Biochemist: Our target is a YciI family protein from Nevskia, and the binder is a small helical protein of 92 residues. Here are both sequences.

Target sequence: MKHFLVESTYLVPLATLETVRGAHRVYLQAGIDQGMVLCAGPQASGVGGVILVRGDSQETIEAFFASDPYVREGFARYRYVEFKPVLHAPLLADWTGAA

Starting binder sequence: DKKERKRRAFFEVFRGILRSLIKLAKRLERREDEDDEDAEEFIDAFELLLKILQDDFKRHIGGNPEIRRESEDLLDEFRDFLRRLRRRRRRR

Structure prediction before any mutation:
């Protein structure tokens, strides 16, 4: 089990992003239900978003995001940073553990 | 080898995500909303995702025939459910 910080950078104006934002959020909710995504949200600066995600490999994570409306339409670029969650709050033990 | 790994990664994610989307759509149907503009926005989002996933499925050829058939069945189930959901709301 590998864990990633995923940073997105928006490549289009907010109005264009909004044309698929509902679908993007639904897609991420499906990732949450699958136990892949822990949480996600826009950066305070407005330049992109942040997503915490886990999977068997970076290829699995990239396959998941390939169908994300933001990536599919070319509206955002995603950067992947793998990390090991050696410190975590107790409520996150299951998500940060080896599964 | 590289093509096989990419294809396997795709189908491992694809089927799970489809099942989750169907469950999510069914949970939203069970909500008894009187105001339907929010419901139409949900349906629009699911329909867009169906289109994306159908297109992505068509781009990935080969693979295990059983997994491919399961994926087709899930896409059909998702499509049929969204069509019924849209019809029900139009009757209002």
């Amino acid at each position: 089990m590998k864990h990633f910080l995923v940073e997105s950078t928006y490549l289009v104006p907010l109005a264009t992003l909004e044309t698929v934002r509902g679908a993007h959020r639904v897609y991420l909710q499906a990732g949450i239900d699958q136990g892949m995504v822990l949480c996600a949200g826009p950066q305070a600066s407005g330049v992109g978003g942040v997503i915490l995600v886990r999977g068997d490999s970076q290829e699995t994570i990239e396959a998941f995001f390939a169908s994300d409306p933001y990536v599919r339409e070319g509206f955002a670029r995603y950067r992947y940073v793998e990390f090991k969650p050696v410190l975590h709050a107790p409520l996150l033990a299951d998500w940060t553990g080896a599964a | 080898d590289k093509k096989e790994r990419k294809r396997r990664a795709f189908f491992e994610v694809f089927r799970g995500i489809l099942r989750s989307l169907i469950k999510l759509a069914k949970r939203l149907e069970r909500r008894e909303d009187e105001d339907d503009e929010d419901a139409e926005e949900f349906i629009d989002a699911f329909e867009l995702l169906l289109k994306i996933l159908q297109d992505d499925f068509k781009r990935h050829i080969g693979g295990n025939p059983e997994i491919r058939r399961e994926s087709e069945d899930l896409l059909d189930e998702f499509r049929d459910f969204l069509r019924r959901l849209r019809r029900r709301r139009r009757r209002r």

How does the starting design sit?

Structural biologist: Two binder helices do the work. In helix 1, Ile17 packs on the target's Tyr27, Ala30 and Phe64, with Val13 and Leu24 to either side of it in sequence. In helix 2, Leu49 reaches the target's Ala23, Val26, Tyr27 and Pro69, while Ile52 covers Ser67, Pro69 and Arg72. Charged pairs surround this greasy middle: binder Arg5 with target Glu59, binder Arg27 with target Asp33, and binder Asp55 and Asp56 with target Arg72. Helix 3 makes no listed contact with the target. Structures and binding effects alike come from a prediction model, not from a laboratory test.

Biochemist: Take the first step, a Leu24→Gln swap in helix 1. Leu24 packs on the target's Gln29 and Ala30. What happens?

Structural biologist: The swap is predicted to improve binding, so Gln24 is carried forward in the running best. The new side chain hydrogen-bonds to the backbone of target Val26 and still packs on Gln29. Nearby, binder Ser20 shifts its hydrogen bond from target Gln34 to Asp33. A likely reason is that a polar side chain can satisfy a backbone group that leucine cannot.

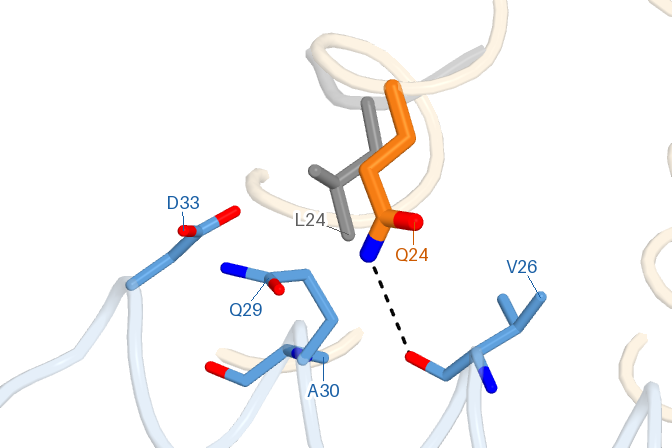
Leu24→Gln, with the old side chain in gray, the new one in orange and target residues Val26, Gln29, Ala30 and Asp33 in blue. Throughout, dashed lines are the polar contacts of just the one model drawn; the text counts only contacts that most of the models share.

Biochemist: The next step is Ile52→Met in helix 2. Ile52 packs on target Ser67, Pro69 and Arg72, and its backbone hydrogen-bonds to Arg72. How does methionine do?

Structural biologist: It ranks far worse than the running best and is dropped. Met52 keeps Pro69 and Arg72 and adds Glu73, but it loses Ser67 and the backbone hydrogen bond. Perhaps the longer, more flexible chain fills this spot less well than compact, branched isoleucine.

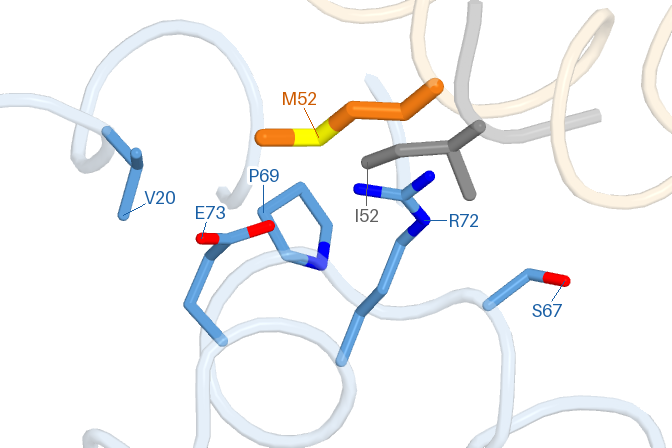
Ile52→Met beside target residues Val20, Ser67, Pro69, Arg72 and Glu73.

Biochemist: Now a pair: Ile17→Tyr + Leu49→Val. Ile17 packs on target Tyr27, Ala30 and Phe64, with a backbone hydrogen bond to Gln34. Leu49 packs on Ala23, Val26, Tyr27 and Pro69.

Structural biologist: Together they are predicted to impair binding severely, and the running best stands. Tyr17 touches Gln34 and Phe64 but no longer Tyr27 or Ala30. Val49 keeps Ala23 and Val26 and gives up Tyr27 and Pro69. Both positions lose greasy contact, which probably contributes, though the pair cannot say which swap costs more.

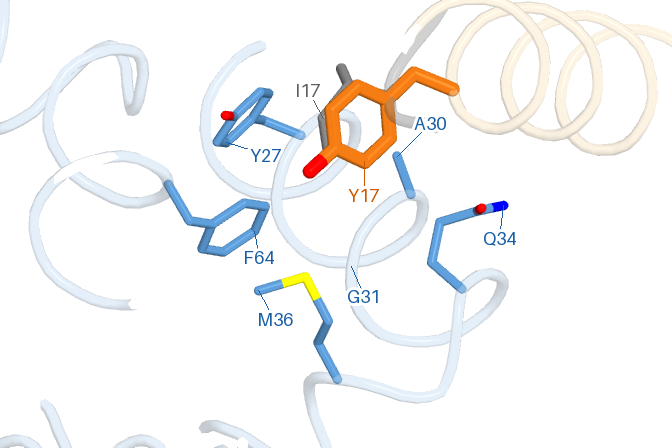
Ile17→Tyr beside target residues Tyr27, Ala30, Gly31, Gln34, Met36 and Phe64.

Biochemist: What about Lys6→Met + Leu48→Ala? Lys6 forms a salt bridge with target Glu59, and Leu48 packs on target Val20 and Ala23.

Structural biologist: By the score, the pair is level with the running best, so it is not adopted. Met6 still packs on Glu59 without the salt bridge, and Ala48 only grazes Ala23. Binder Ala9 and Val13 pick up contacts with Glu59 and Thr60, which may offset the losses. Two opposing effects could also be hiding in the tie.

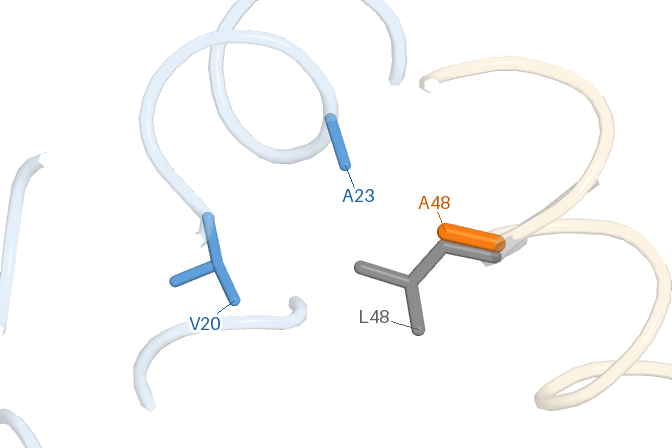
Leu48→Ala beside target residues Val20 and Ala23.

Biochemist: The following step joins Glu12→Lys + Ala45→Leu. Glu12 sits near target Asp56, a like charge, and Ala45 packs on target Ala23.

Structural biologist: This one is far inferior by the score and is left behind. Lys12 finds no consistent partner on the target, even though its charge is opposite to that of Asp56. Leu45 packs on both Gly22 and Ala23. The contacts alone do not explain so large a drop, and the two swaps cannot be separated here.

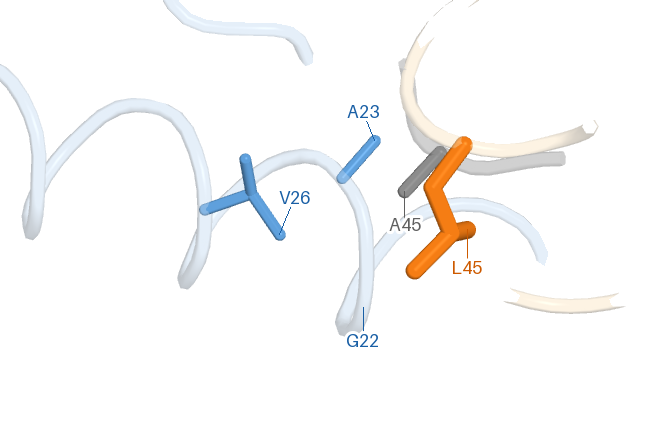
Ala45→Leu beside target residues Gly22, Ala23 and Val26.

Biochemist: Next come Lys6→His + Ile52→Leu. Lys6 has its salt bridge with target Glu59, and Ile52 has Ser67, Pro69, Arg72 and the backbone hydrogen bond to Arg72.

Structural biologist: The pair ranks far worse, so the running best is unchanged. His6 loses its hold on Glu59. Leu52 retains Pro69 and Arg72 but misses Ser67 and the backbone hydrogen bond, the same two losses seen with Met52. That makes position 52 a plausible source of the trouble, though His6 may share in it.

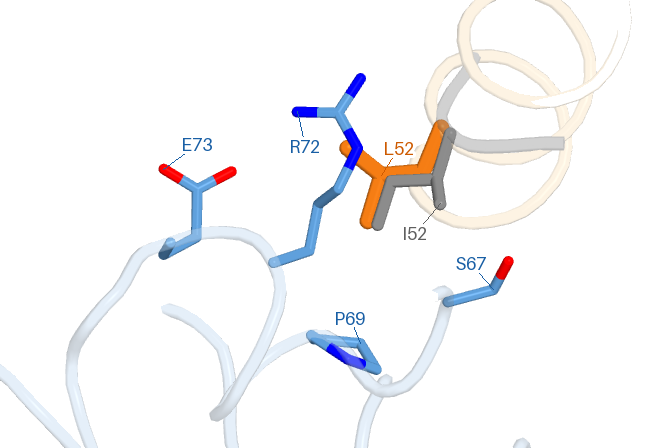
Ile52→Leu beside target residues Ser67, Pro69, Arg72 and Glu73.

Biochemist: Consider Ser20→Asp alone. In the running best, Ser20 packs on target Ala30 and Asp33 and hydrogen-bonds to Asp33.

Structural biologist: The score barely distinguishes the two, and serine stays. Asp20 packs on the same residues but trades the hydrogen bond for a like charge close to Asp33. Meanwhile binder Arg27 forms a salt bridge with Asp33, which may compensate for the added repulsion.

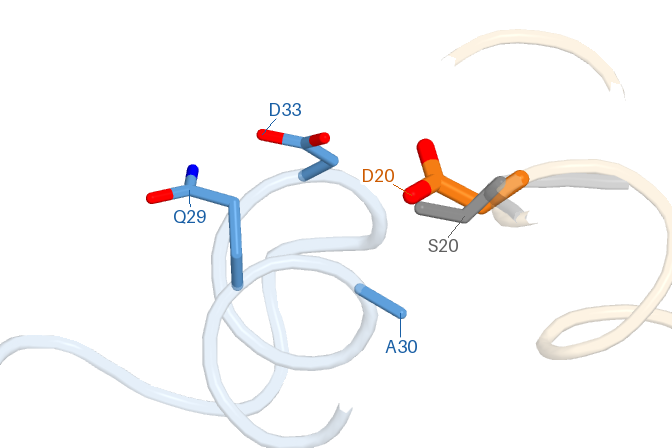
Ser20→Asp beside target residues Gln29, Ala30 and Asp33.

Biochemist: Then Val13→Ala + Gln24→Leu, the second of which restores the original leucine. Val13 packs on target Phe64; Gln24 packs on Gln29 and hydrogen-bonds to the backbone of Val26.

Structural biologist: Binding is predicted to be much weaker, and neither swap is kept. Ala13 touches Ala63 instead of Phe64. Leu24 packs on Gln29 and Ala30 but cannot replace the hydrogen bond to Val26. Losing that bond fits the earlier gain from glutamine, while the smaller side chain at 13 may add to the damage.

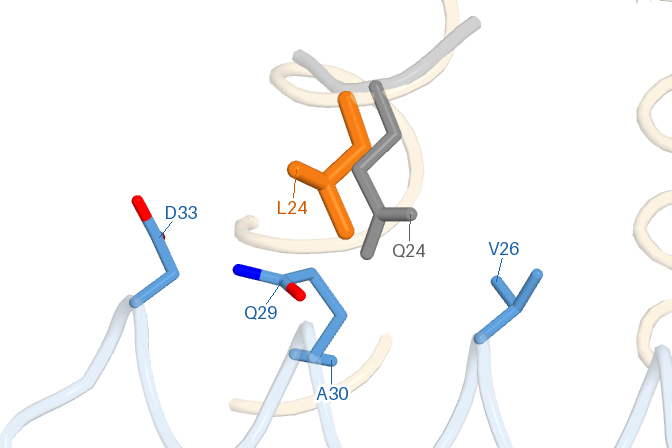
Gln24→Leu beside target residues Val26, Gln29, Ala30 and Asp33.

Biochemist: Two larger aromatics arrive in Val13→Tyr + Ala45→Trp. The residues they replace pack on target Phe64 and target Ala23, respectively.

Structural biologist: The pair is inferior by the score, and the running best holds. Tyr13 gains a hydrogen bond to Tyr27 and packs on Met36 and Phe64; Trp45 packs on Gly22 and Ala23. Yet binder Leu48 loses Ala23. One reading is that the added bulk disturbs neighboring packing, but the blame cannot be assigned to either swap.

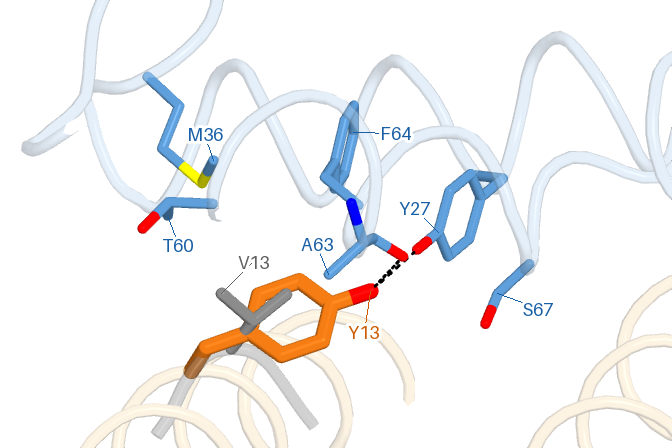
Val13→Tyr beside target residues Tyr27, Met36, Thr60, Ala63, Phe64 and Ser67.

Biochemist: How do Phe10→Met + Ile17→Phe compare? Phe10 makes only slight contact with target Ala63, whereas Ile17 packs on Tyr27, Ala30 and Phe64 and has its backbone hydrogen bond to Gln34.

Structural biologist: Far worse in the ranking, so both are discarded. Met10 has no consistent target contact. Phe17 packs on the same three residues as isoleucine, but the hydrogen bond to Gln34 is gone, and binder Val13 loses Phe64. The larger ring may crowd this stretch of helix 1, though Met10 could also matter.

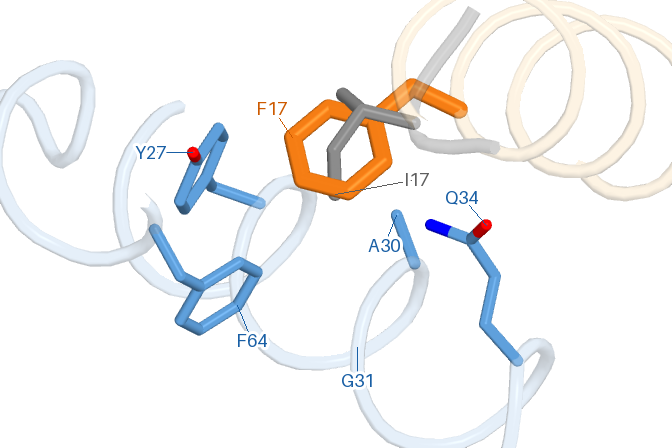
Ile17→Phe beside target residues Tyr27, Ala30, Gly31, Gln34 and Phe64.

Biochemist: A single swap in helix 2 follows, Phe46→Ile. Phe46 packs on target Val26.

Structural biologist: It is predicted to impair binding, and phenylalanine remains. Ile46 has only a marginal contact with Val26. The simplest inference is that the smaller side chain covers less of the valine than the aromatic ring does.

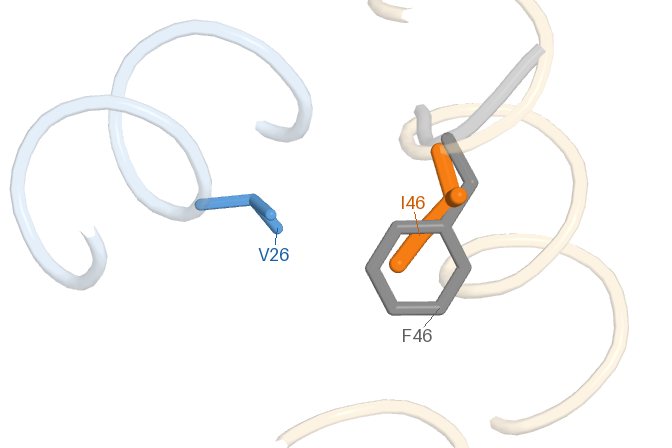
Phe46→Ile beside target residue Val26.

Biochemist: And Val13→Trp by itself? Val13 packs on target Phe64.

Structural biologist: That swap ranks far worse and goes no further. Trp13 loses Phe64 and has just a faint contact with Met36. Tryptophan is probably too large for the space that valine occupies.

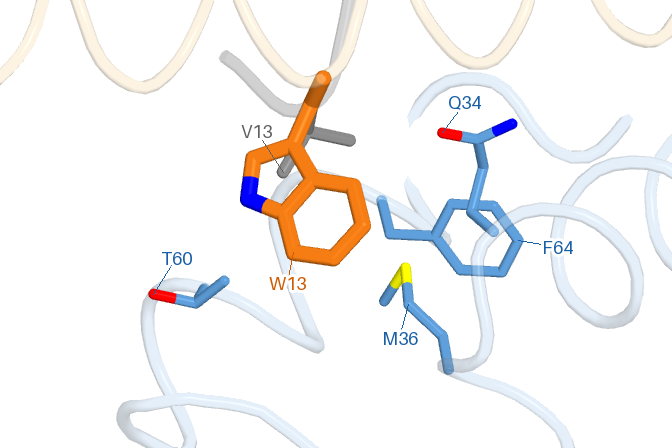
Val13→Trp beside target residues Gln34, Met36, Thr60 and Phe64.

Biochemist: The next step combines Ile17→Thr + Arg88→Lys. Ile17 has the contacts already described, and Arg88, in helix 3, has no consistent contact with the target.

Structural biologist: The combination is superior by the score, so Thr17 and Lys88 both enter the running best. Thr17 packs on Tyr27 and hydrogen-bonds to Gln34, giving up Ala30 and Phe64. Lys88, like Arg88, stays off the target. Thr17 is the likelier contributor because it alone touches the target, but the two are never tested apart.

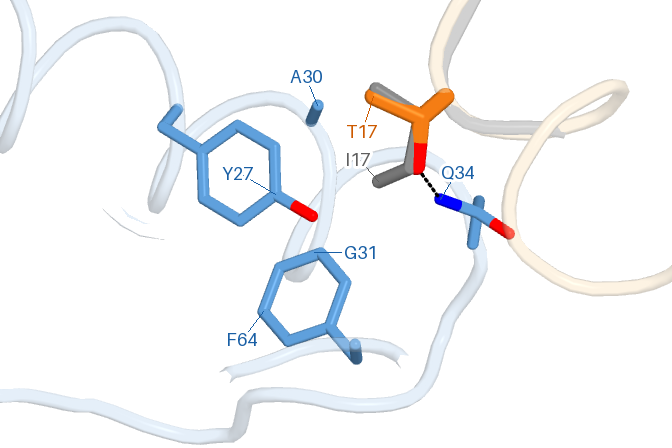
Ile17→Thr beside target residues Tyr27, Ala30, Gly31, Gln34 and Phe64.

Biochemist: Against that updated design, consider Leu48→Ala + Ile52→Phe. Leu48 packs on target Val20 and Ala23; Ile52 packs on Ser67, Pro69 and Arg72.

Structural biologist: Predicted binding gets worse, and the running best keeps both original residues. Ala48 loses its target contacts, while Phe52 holds all three of isoleucine's and adds Glu73. Lost packing at 48 may contribute, but a poor fit of the bulky ring at 52 is equally possible.

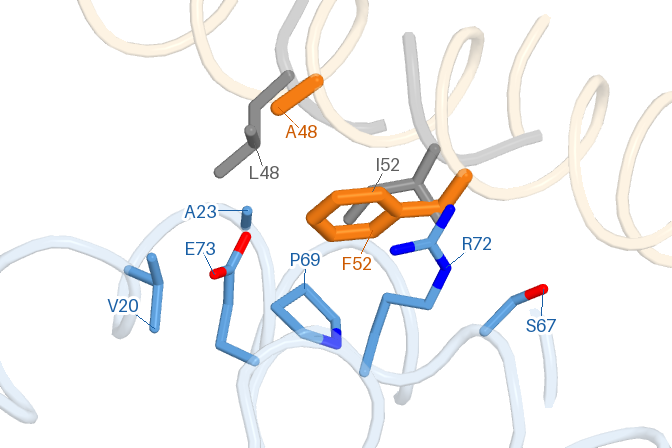
Leu48→Ala + Ile52→Phe beside target residues Val20, Ala23, Ser67, Pro69, Arg72 and Glu73.

Biochemist: What does Lys6→Arg do? In this running best, Lys6 makes only a slight contact with target Glu59.

Structural biologist: There is no real change in the score, so lysine stays. Arg6 packs on Glu59 and forms a salt bridge with it. Swapping one positive side chain for another keeps the charge match, and the extra contact apparently adds little.

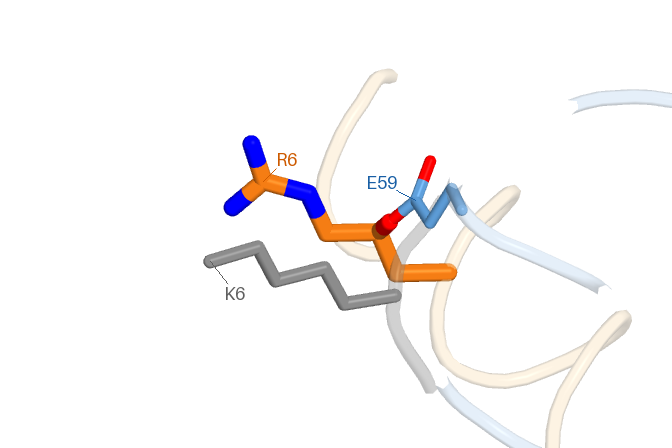
Lys6→Arg beside target residue Glu59.

Biochemist: Now Leu49→Phe + Leu53→Ile. Leu49 packs on target Ala23, Val26, Tyr27 and Pro69, while Leu53 only skims Ser67.

Structural biologist: The pair is predicted to impair binding strongly and is rejected. Phe49 packs on exactly the same four residues as leucine, and Ile53 loses the slight touch on Ser67. The listed contacts do not account for a fall of this size, and the swaps are not separated.

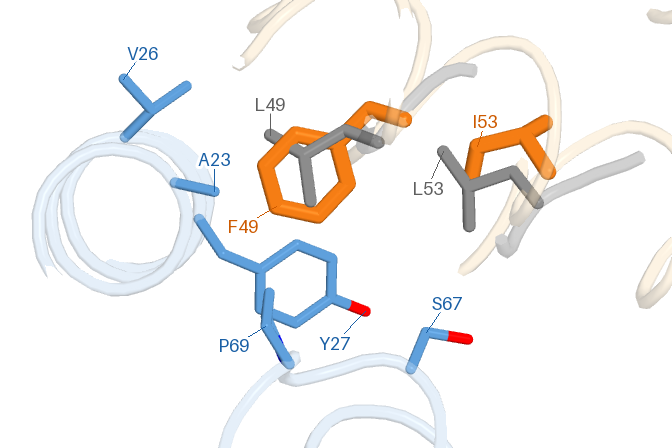
Leu49→Phe + Leu53→Ile beside target residues Ala23, Val26, Tyr27, Ser67 and Pro69.

Biochemist: Another pair is Thr17→Glu + Ser20→Asn. Thr17 packs on target Tyr27 and hydrogen-bonds to Gln34; Ser20 packs on Ala30 and Asp33 and hydrogen-bonds to Asp33.

Structural biologist: It ranks far worse, leaving the running best in place. Surprisingly, Glu17 touches more: Tyr27, Ala30 and Phe64, with hydrogen bonds to Gln34 and the backbone of Gly31. Asn20 keeps its packing but loses the hydrogen bond to Asp33. Placing a negative charge against greasy residues may be costly, though Asn20 could contribute too.

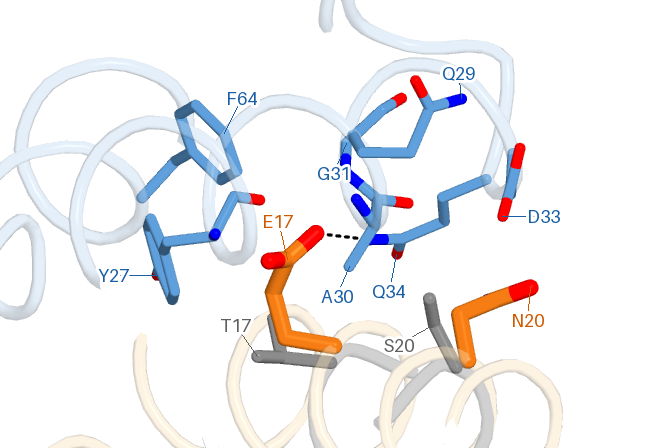
Thr17→Glu + Ser20→Asn beside target residues Tyr27, Gln29, Ala30, Gly31, Asp33, Gln34 and Phe64.

Biochemist: Ala45→Leu returns, this time alone. Ala45 packs on target Ala23.

Structural biologist: On its own it is still inferior by the score, so alanine stays. Leu45 packs on Gly22 and Ala23, but binder Phe42 loses Val26 and binder Leu48 loses Val20. The larger side chain probably gains its own contact at the expense of its neighbors.

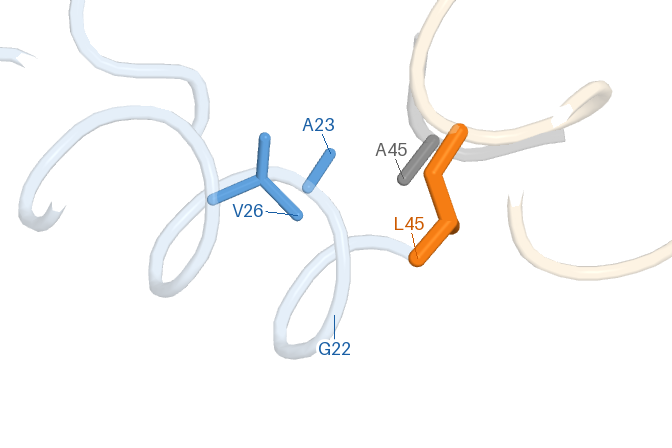
Ala45→Leu beside target residues Gly22, Ala23 and Val26.

Biochemist: Which design ends up as the overall best?

Structural biologist: The one carrying Leu24→Gln, Ile17→Thr and Arg88→Lys. It ranks better than the starting design, with a confidently predicted interface.

Final binder sequence: DKKERKRRAFFEVFRGTLRSLIKQAKRLERREDEDDEDAEEFIDAFELLLKILQDDFKRHIGGNPEIRRESEDLLDEFRDFLRRLRRKRRRR

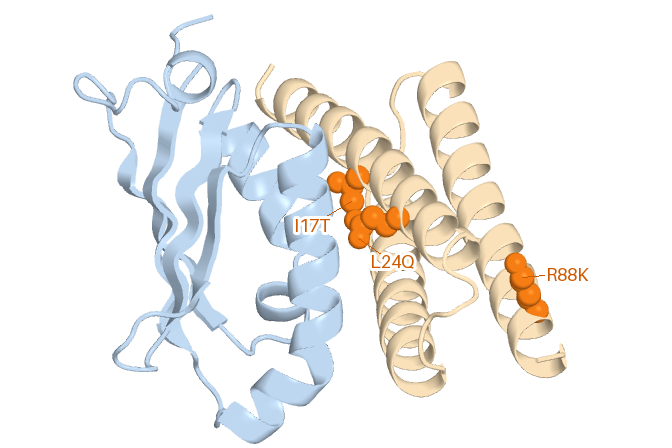
The whole final complex, with the target in pale blue, the binder in pale orange and the side chains that differ from the start, at positions 17, 24 and 88, as orange spheres.

Biochemist: So what does this target want from a binder?

Structural biologist: The predictions favor a snug greasy patch on helix 2 and a more polar touch on helix 1. The clearest lesson is at position 24, where glutamine reaches the backbone of target Val26; it wins alone, and the pair that removes it fares badly. At 17, threonine suits Tyr27 and Gln34, although its gain arrives with Lys88. Tyrosine, phenylalanine and glutamate all do badly there, but always with a partner swap.

Biochemist: And helix 2?

Structural biologist: Keep isoleucine at 52, over Ser67, Pro69 and Arg72: methionine fails alone, and leucine and phenylalanine fail in pairs. Keep aromatic Phe46 against Val26 and small Ala45 against Ala23, since a single swap at each ranks worse. Leu49 spans Ala23, Val26, Tyr27 and Pro69, and both pairs that change it fall far behind. Leu48 is less certain, because alanine there is level in one pair and worse in another.

Biochemist: What is flexible, and what should a designer avoid?

Structural biologist: Position 6 accepts lysine or arginine near Glu59, and position 20 accepts serine or aspartate near Asp33. Asp55 and Asp56 offer sensible charge partners for Arg72, but no swap tests them. Avoid tryptophan at 13, where valine fits better, and avoid extra bulk at 45. Above all, do not simply count contacts: several swaps that touch as much of the target, or more, are still predicted to bind worse.